The target is a bacterial MoaD/ThiS family protein: MRVTTKLFAVLRQGRSDIDALDLPEGATVGDIVTKLGIPGNEVTLIFVNGRRADRATRLADGDSVALFPPVGGG

The starting antibody Fv, with VH and VL each numbered sequentially: VH: QVQLQQSGAELVRPGTSVKVSCKASGYTFTYDMAQWIKQRPGQGLEWIGVIIPIIDDTDYNANFKGKATLTADKSSSIVYMQLSSLTSDDSAVYFCARLDLESDFLIDYWGQGTTLTVSS VL: DVVMTQTPLSLPVSLGDQASISCSSSQSNLLLGSSAQRHWYLQKPGQSPKLLIYKVSNRFSGVPDRFSGSGSGTYFTLKISRVEAEDLGVYFCSQQFFDIFTFGGGTKLEIK

Computed backbone of the complex, before any changes:
Amino acid sequence: MRVTTKLFAVLRQGRSDIDALDLPEGATVGDIVTKLGIPGNEVTLIFVNGRRADRATRLADGDSVALFPPVGGG
Amino acid sequence: QVQLQQSGAELVRPGTSVKVSCKASGYTFTYDMAQWIKQRPGQGLEWIGVIIPIIDDTDYNANFKGKATLTADKSSSIVYMQLSSLTSDDSAVYFCARLDLESDFLIDYWGQGTTLTVSS
Amino acid sequence: DVVMTQTPLSLPVSLGDQASISCSSSQSNLLLGSSAQRHWYLQKPGQSPKLLIYKVSNRFSGVPDRFSGSGSGTYFTLKISRVEAEDLGVYFCSQQFFDIFTFGGGTKLEIK
Repeated sequence: MRVTTKLFAVLRQGRSDIDALDLPEGATVGDIVTKLGIPGNEVTLIFVNGRRADRATRLADGDSVALFPPVGGG
Repeated sequence: QVQLQQSGAELVRPGTSVKVSCKASGYTFTYDMAQWIKQRPGQGLEWIGVIIPIIDDTDYNANFKGKATLTADKSSSIVYMQLSSLTSDDSAVYFCARLDLESDFLIDYWGQGTTLTVSS
Repeated sequence: DVVMTQTPLSLPVSLGDQASISCSSSQSNLLLGSSAQRHWYLQKPGQSPKLLIYKVSNRFSGVPDRFSGSGSGTYFTLKISRVEAEDLGVYFCSQQFFDIFTFGGGTKLEIK
């Protein structure tokens, strides 16, 4: 299956801002995070098709996935 | 009640700059996302750009790069749009539209609009 | 760049008429077309735009059921089963790709 991703702010460093990814059937958002080499603690907000989601959310062909970094940094 | 209050109408001369503000009240944004939209008389809506202040992220319509600059005051929940090198083509109503990313990726709050008139 | 084409540009009606407005996106890239979300807004005279229909066919909270949306791919429509006076104004379609929006040129719904 094929999905579209957008990485916000610092997440795009060393990576494409917008990208198309081919994933196995049954893949989750967590599989995207792993495939892109993003440490799990560096993603705070996730949206699938404009709706709040999490790393366990299963994906379908044509889905759009937005990944946001943590806020502040304290 | 969420309310977006924009700054008042502006009458300015060509070649100058103007800064329009948009303040949110009645809602505390955790992840503020603010959009700016232009509407000239008798014409449609034109997306200018977006600012997400808490992650220091902006994006602009290519037609507005160099024209518009989006900034924010995170502590007061105010976002700003500065328009530079004004011409008569910049005369329009400008809307801010905001949402909190903790909910959904959907714009459902709009400011009242700010009328900008650029006249010689 | 994406161009949204609305038809018609002006739609004169009598109250109680059925109305139909169409929108198409110039984006032919299948990836962007399938990942984009499509919405409808109404701007009443002297007011800001307000969301009516999101993601092609979902009515926003408080929108009467006489409004319906449908479509597939880059082509989508808004229908009003029975126009009321409060429905008059300018209708805008939009395409949303993540945080990026493109709007149509508008359709003015007005009395004959």

All structures and outcomes here are computed predictions, untested by experiment.

VH F105 rests against target F47, G50 and F68 and hydrogen-bonds to G50, while VL Q37 grazes target N49 and S64. So, F105→M with Q37→L: good idea or bad idea for binding?

Good idea; predicted affinity rises, and this mutant becomes the current lead. M105 keeps only the F47 and G50 packing, while L37 settles against N49. Either mutation could explain the gain.

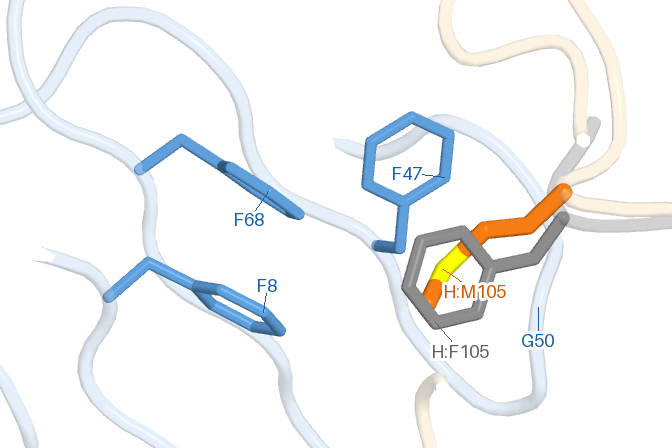
VH F105→M beside target F47, G50 and F68, with the old side chain gray, the new one orange and target residues blue. Dashes in these pictures mark polar contacts in a single prediction; the text goes by what most predictions agree on, which may be fewer bonds.

With VH L101 touching target F47 and F68, and VL L31 touching target T4 and A20, would I regret ordering L101→F plus L31→T?

Probably; modelled binding gets worse. F101 finds no new partners, T31 touches target R2 instead, and VL L37 leaves target N49. Extra bulk or lost leucine packing may be responsible.

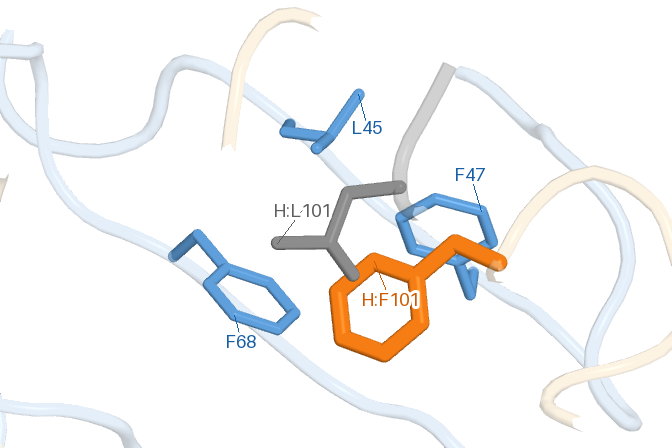
VH L101→F beside target L45, F47 and F68.

VH I55 lies against target A9, F68 and P69, and VH D104 skims target G50 to R52. Does I55→K with D104→P improve recognition?

No, predicted recognition worsens. K55 keeps A9 and hydrogen-bonds to the target P70 backbone but loses F68 and P69, while P104 hardly reaches G50. Lost hydrophobic packing or a stiffened loop may outweigh contacts gained elsewhere.

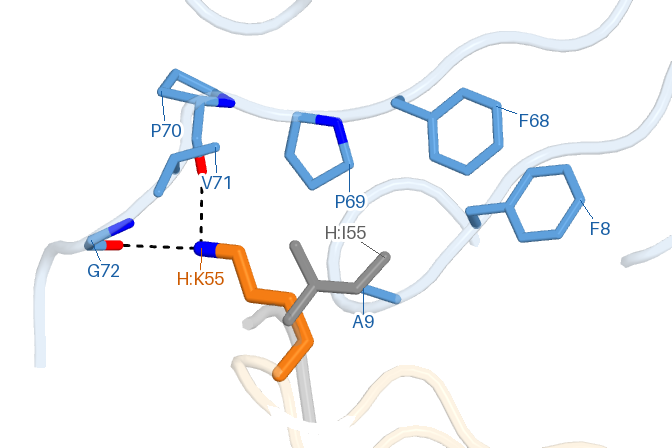
VH I55→K beside target A9, F68, P69 and P70.

VH S103 only brushes target F47, G50 and R52. Might you tell me whether S103→G makes a weaker binder?

Not weaker, just equivalent in the prediction, so the current lead stays. G103 remains at the fringe of F47 and R52, suggesting that the serine side chain contributes little.

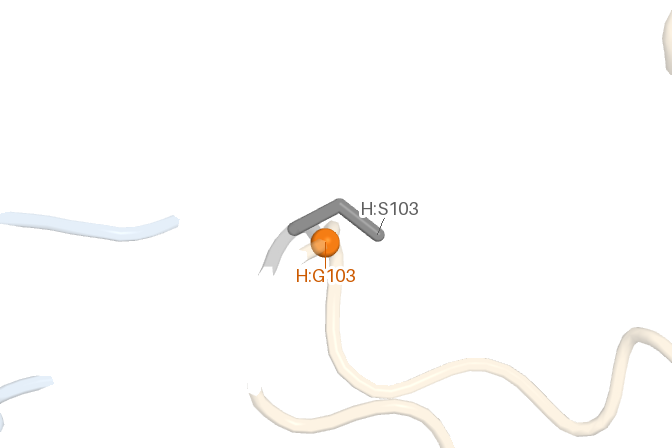
VH S103→G, with no target residue close enough to draw.

VH D57 touches target A9, hydrogen-bonds to its backbone and forms a salt bridge with target R12. Does D57→Q favour binding or disfavour it?

Neither, the prediction suggests, and D57 stays. Q57 keeps just the hydrogen bond, while VH I55 picks up target F8. The salt bridge may be dispensable, or its loss offset.

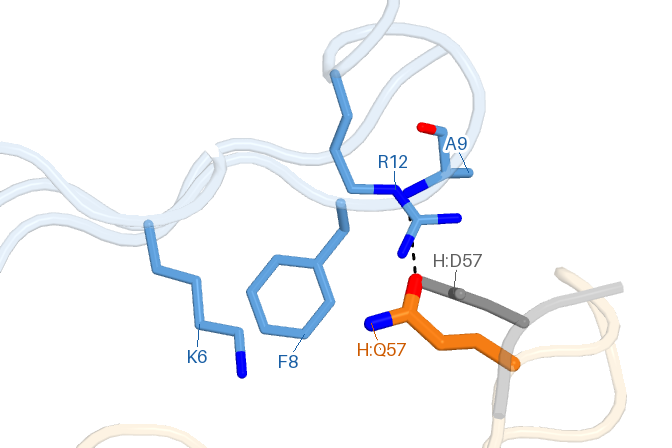
VH D57→Q beside target K6, F8, A9 and R12.

What about VH L101→W, replacing the leucine against target F47 and F68: good idea or bad?

Bad idea; computed binding drops. W101 additionally reaches target F8 and A66, but VH M105, VL S35 and VL L37 lose their contacts with target F47, G62 and N49, respectively. The large ring probably displaces the surrounding interface.

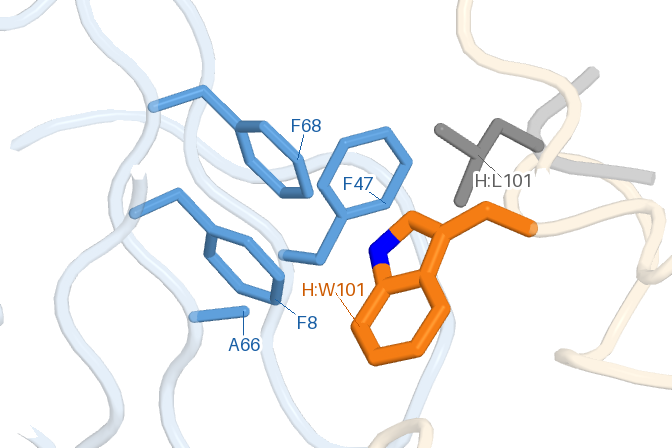
VH L101→W beside target F8, F47, A66 and F68, with the old binder laid onto the new pose.

Would I regret ordering VH L101→T, which changes that same contact with target F47 and F68?

No, it improves predicted binding and becomes the current lead. T101 keeps F47, and its backbone hydrogen-bonds to target R52. VH Y31 takes up F68 and bonds to the backbone of target P69 and V71, although VH M33 loses target F8. A smaller side chain plausibly lets neighbouring loops settle closer.

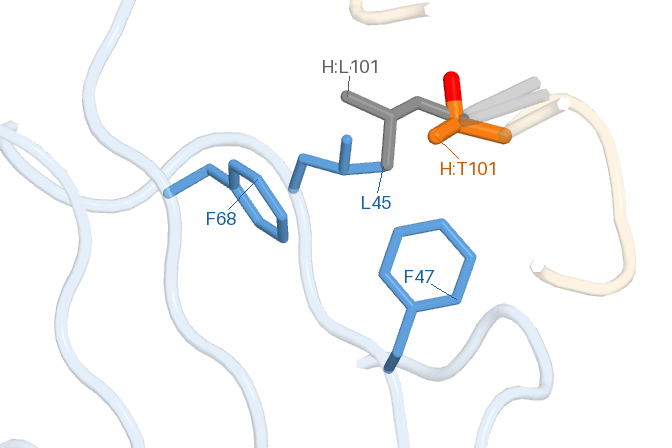
VH L101→T beside target L45, F47 and F68.

VH T101 now engages target F47 and R52, and VL L37 leans on target N49. Does T101→L with L37→E confer improved recognition?

No, modelled recognition worsens. L101 regains target F68, but backbone hydrogen bonds to target R52 and G50 disappear, and E37 scarcely meets N49. Undoing the threonine gain likely hurts, leaving the glutamate's share uncertain.

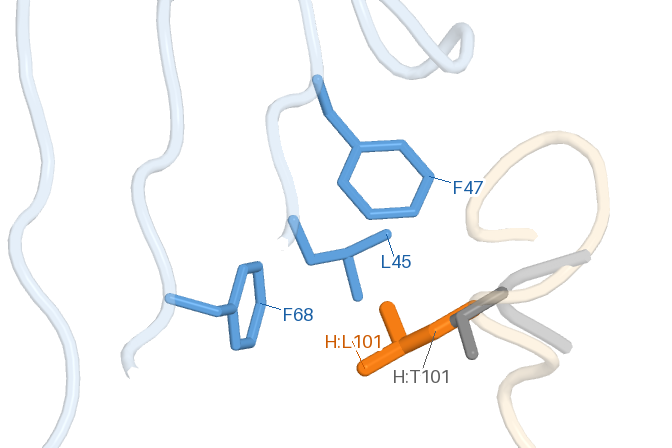
VH T101→L beside target L45, F47 and F68.

VH D104 grazes target G50 and R51, while VH M105 touches target F47 and shares a backbone hydrogen bond with G50. I wonder, does D104→S with M105→S make a weaker binder?

Yes, a far weaker one, as predicted. Both serines stay near G50, with S105 bonding to it, but the methionine's F47 packing goes. VH S103 also loses its bond to target R52, and VL L37 leaves target N49. Serine is probably too small and polar at 105, though neither mutation is tested alone.

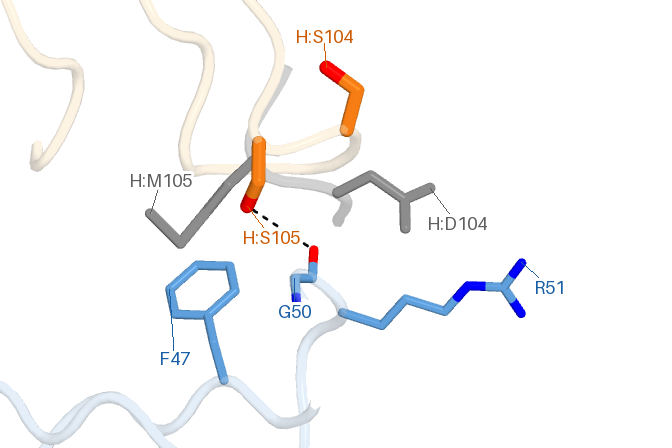
VH D104→S and M105→S beside target F47, G50 and R51.

VH S103 pairs backbone to backbone with target R52. Does S103→D favour binding or disfavour it?

Neither, it seems; predicted binding holds and serine stays. D103 keeps that bond and adds a salt bridge to target R51, whose benefit may be cancelled by the cost of stripping water from the charges.

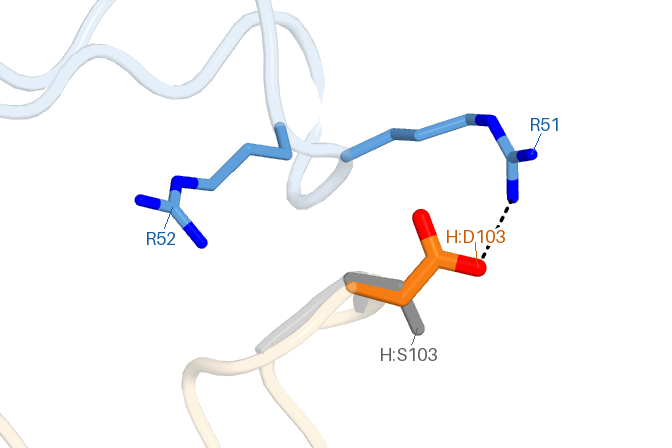
VH S103→D beside target R51 and R52.

VL S35 hydrogen-bonds to the target G62 backbone, and VL F98 spans two target strands, T4 to K6 and S64 to A66. S35→H with F98→I: good idea or bad?

Bad idea; predicted binding drops sharply. H35 preserves the hydrogen bond, but I98 reaches only target K6, F8 and A66, and VH S103 loses its bond to target R52. Removing a flat ring from across the strands is the likelier cause, though the pairing leaves that unproven.

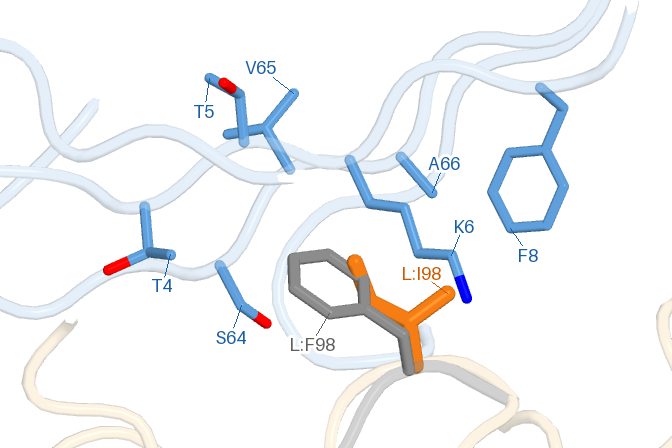
VL F98→I beside target T4 to K6, F8 and S64 to A66.

VH D59 forms a salt bridge with target K6 while sitting near the like-charged target D17, and VL F97 covers target T4 and I18. Is D59→I plus F97→Y something I'd regret ordering?

Probably; binding is expected to worsen. The salt bridge goes, and Y97 makes only glancing contact with T4 and I18. Either loss could outweigh the relief of charge repulsion.

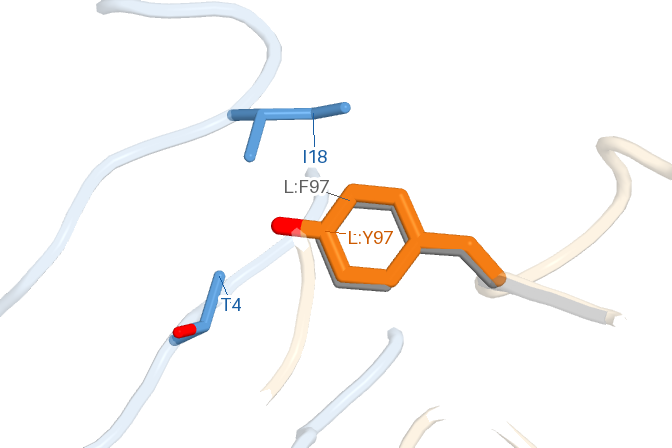
VL F97→Y beside target T4 and I18.

VH I55 now touches target A9 and P69, and the VH E102 backbone bonds to target R52. Does I55→Y with E102→S improve recognition?

Yes, predicted recognition improves, making this the current lead. Y55 adds target F68 and V71 and hydrogen-bonds to the P69 backbone, while S102 only brushes R52. VH Y31 gives up its recently gained contacts, and VH M105 reaches F68. Tyrosine's ring and hydroxyl seem suited to this hydrophobic patch with exposed backbone, though S102 may contribute.

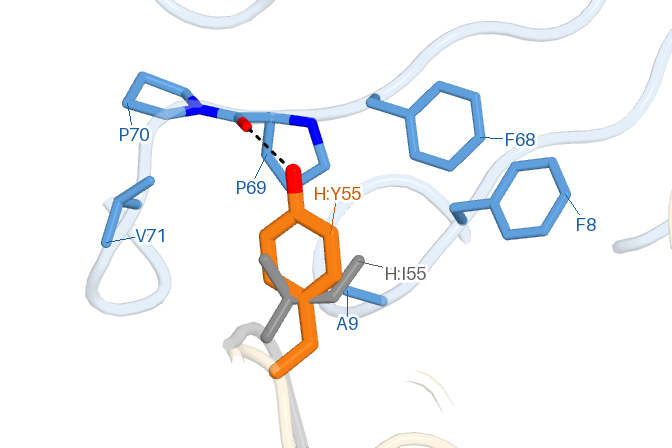
VH I55→Y beside target A9, F68, P69 and V71.

VL I100 hardly reaches target K6. Could you tell me whether I100→T weakens the binder?

It is computed to be equivalent, so the current lead stays. T100 is just as peripheral, which probably explains the tolerance, although VL L31 loses target A20.

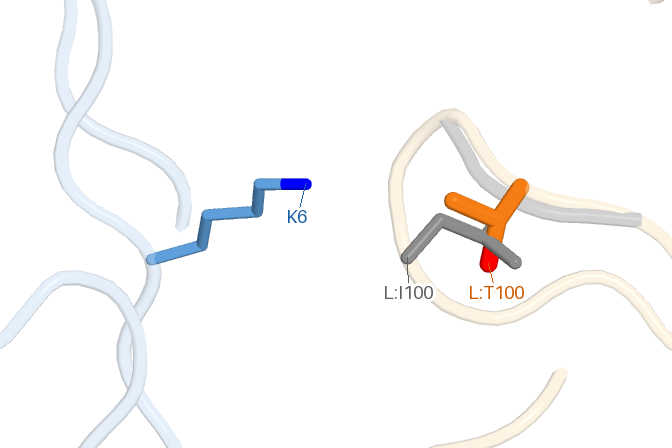
VL I100→T beside target K6.

VH Y55 covers target A9, F68, P69 and V71, and VL F98 bridges the strands around target T5 and V65. Does Y55→R with F98→D favour binding or disfavour it?

It strongly disfavours predicted binding. No reliable binding arrangement emerges, so contacts cannot explain the result. Replacing two well-packed rings with charges plausibly removes important anchors.

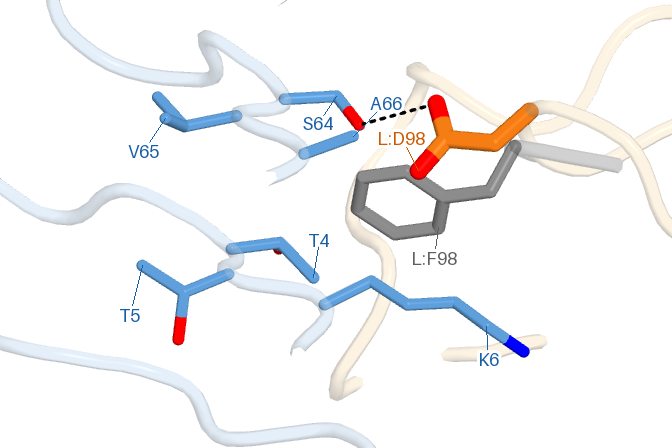
VL F98→D beside target T4 to K6 and S64 to A66.

Which design comes out best overall?

The mutant carrying VH I55→Y, L101→T, E102→S and F105→M with VL Q37→L, predicted to bind far better than the start: VH: QVQLQQSGAELVRPGTSVKVSCKASGYTFTYDMAQWIKQRPGQGLEWIGVIIPIYDDTDYNANFKGKATLTADKSSSIVYMQLSSLTSDDSAVYFCARLDTSSDMLIDYWGQGTTLTVSS VL: DVVMTQTPLSLPVSLGDQASISCSSSQSNLLLGSSALRHWYLQKPGQSPKLLIYKVSNRFSGVPDRFSGSGSGTYFTLKISRVEAEDLGVYFCSQQFFDIFTFGGGTKLEIK

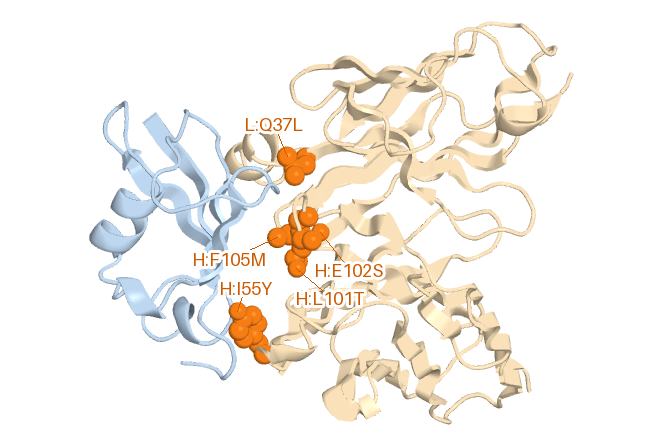
The final complex, with the target pale blue, the binder pale orange and side chains that differ from the start as orange spheres.

What does this target want from a binder?

The predictions favour aromatic rings at VL 98, across the target's strands, and at VH 55, against target F68 and P69. Near target F47, they favour a small threonine at VH 101 and methionine at VH 105, with that loop's backbone bonding to target G50 and R52. VL L37, VL F97 and the VH D59 salt bridge to target K6 appear to add support. Of these preferences, only VH 101 rests on single mutations.

VH 57, VH 103 and VL 100 tolerate the substitutions tried. The predictions argue against bulky rings at VH 101, serine at VH 105 and charges at the aromatic anchors.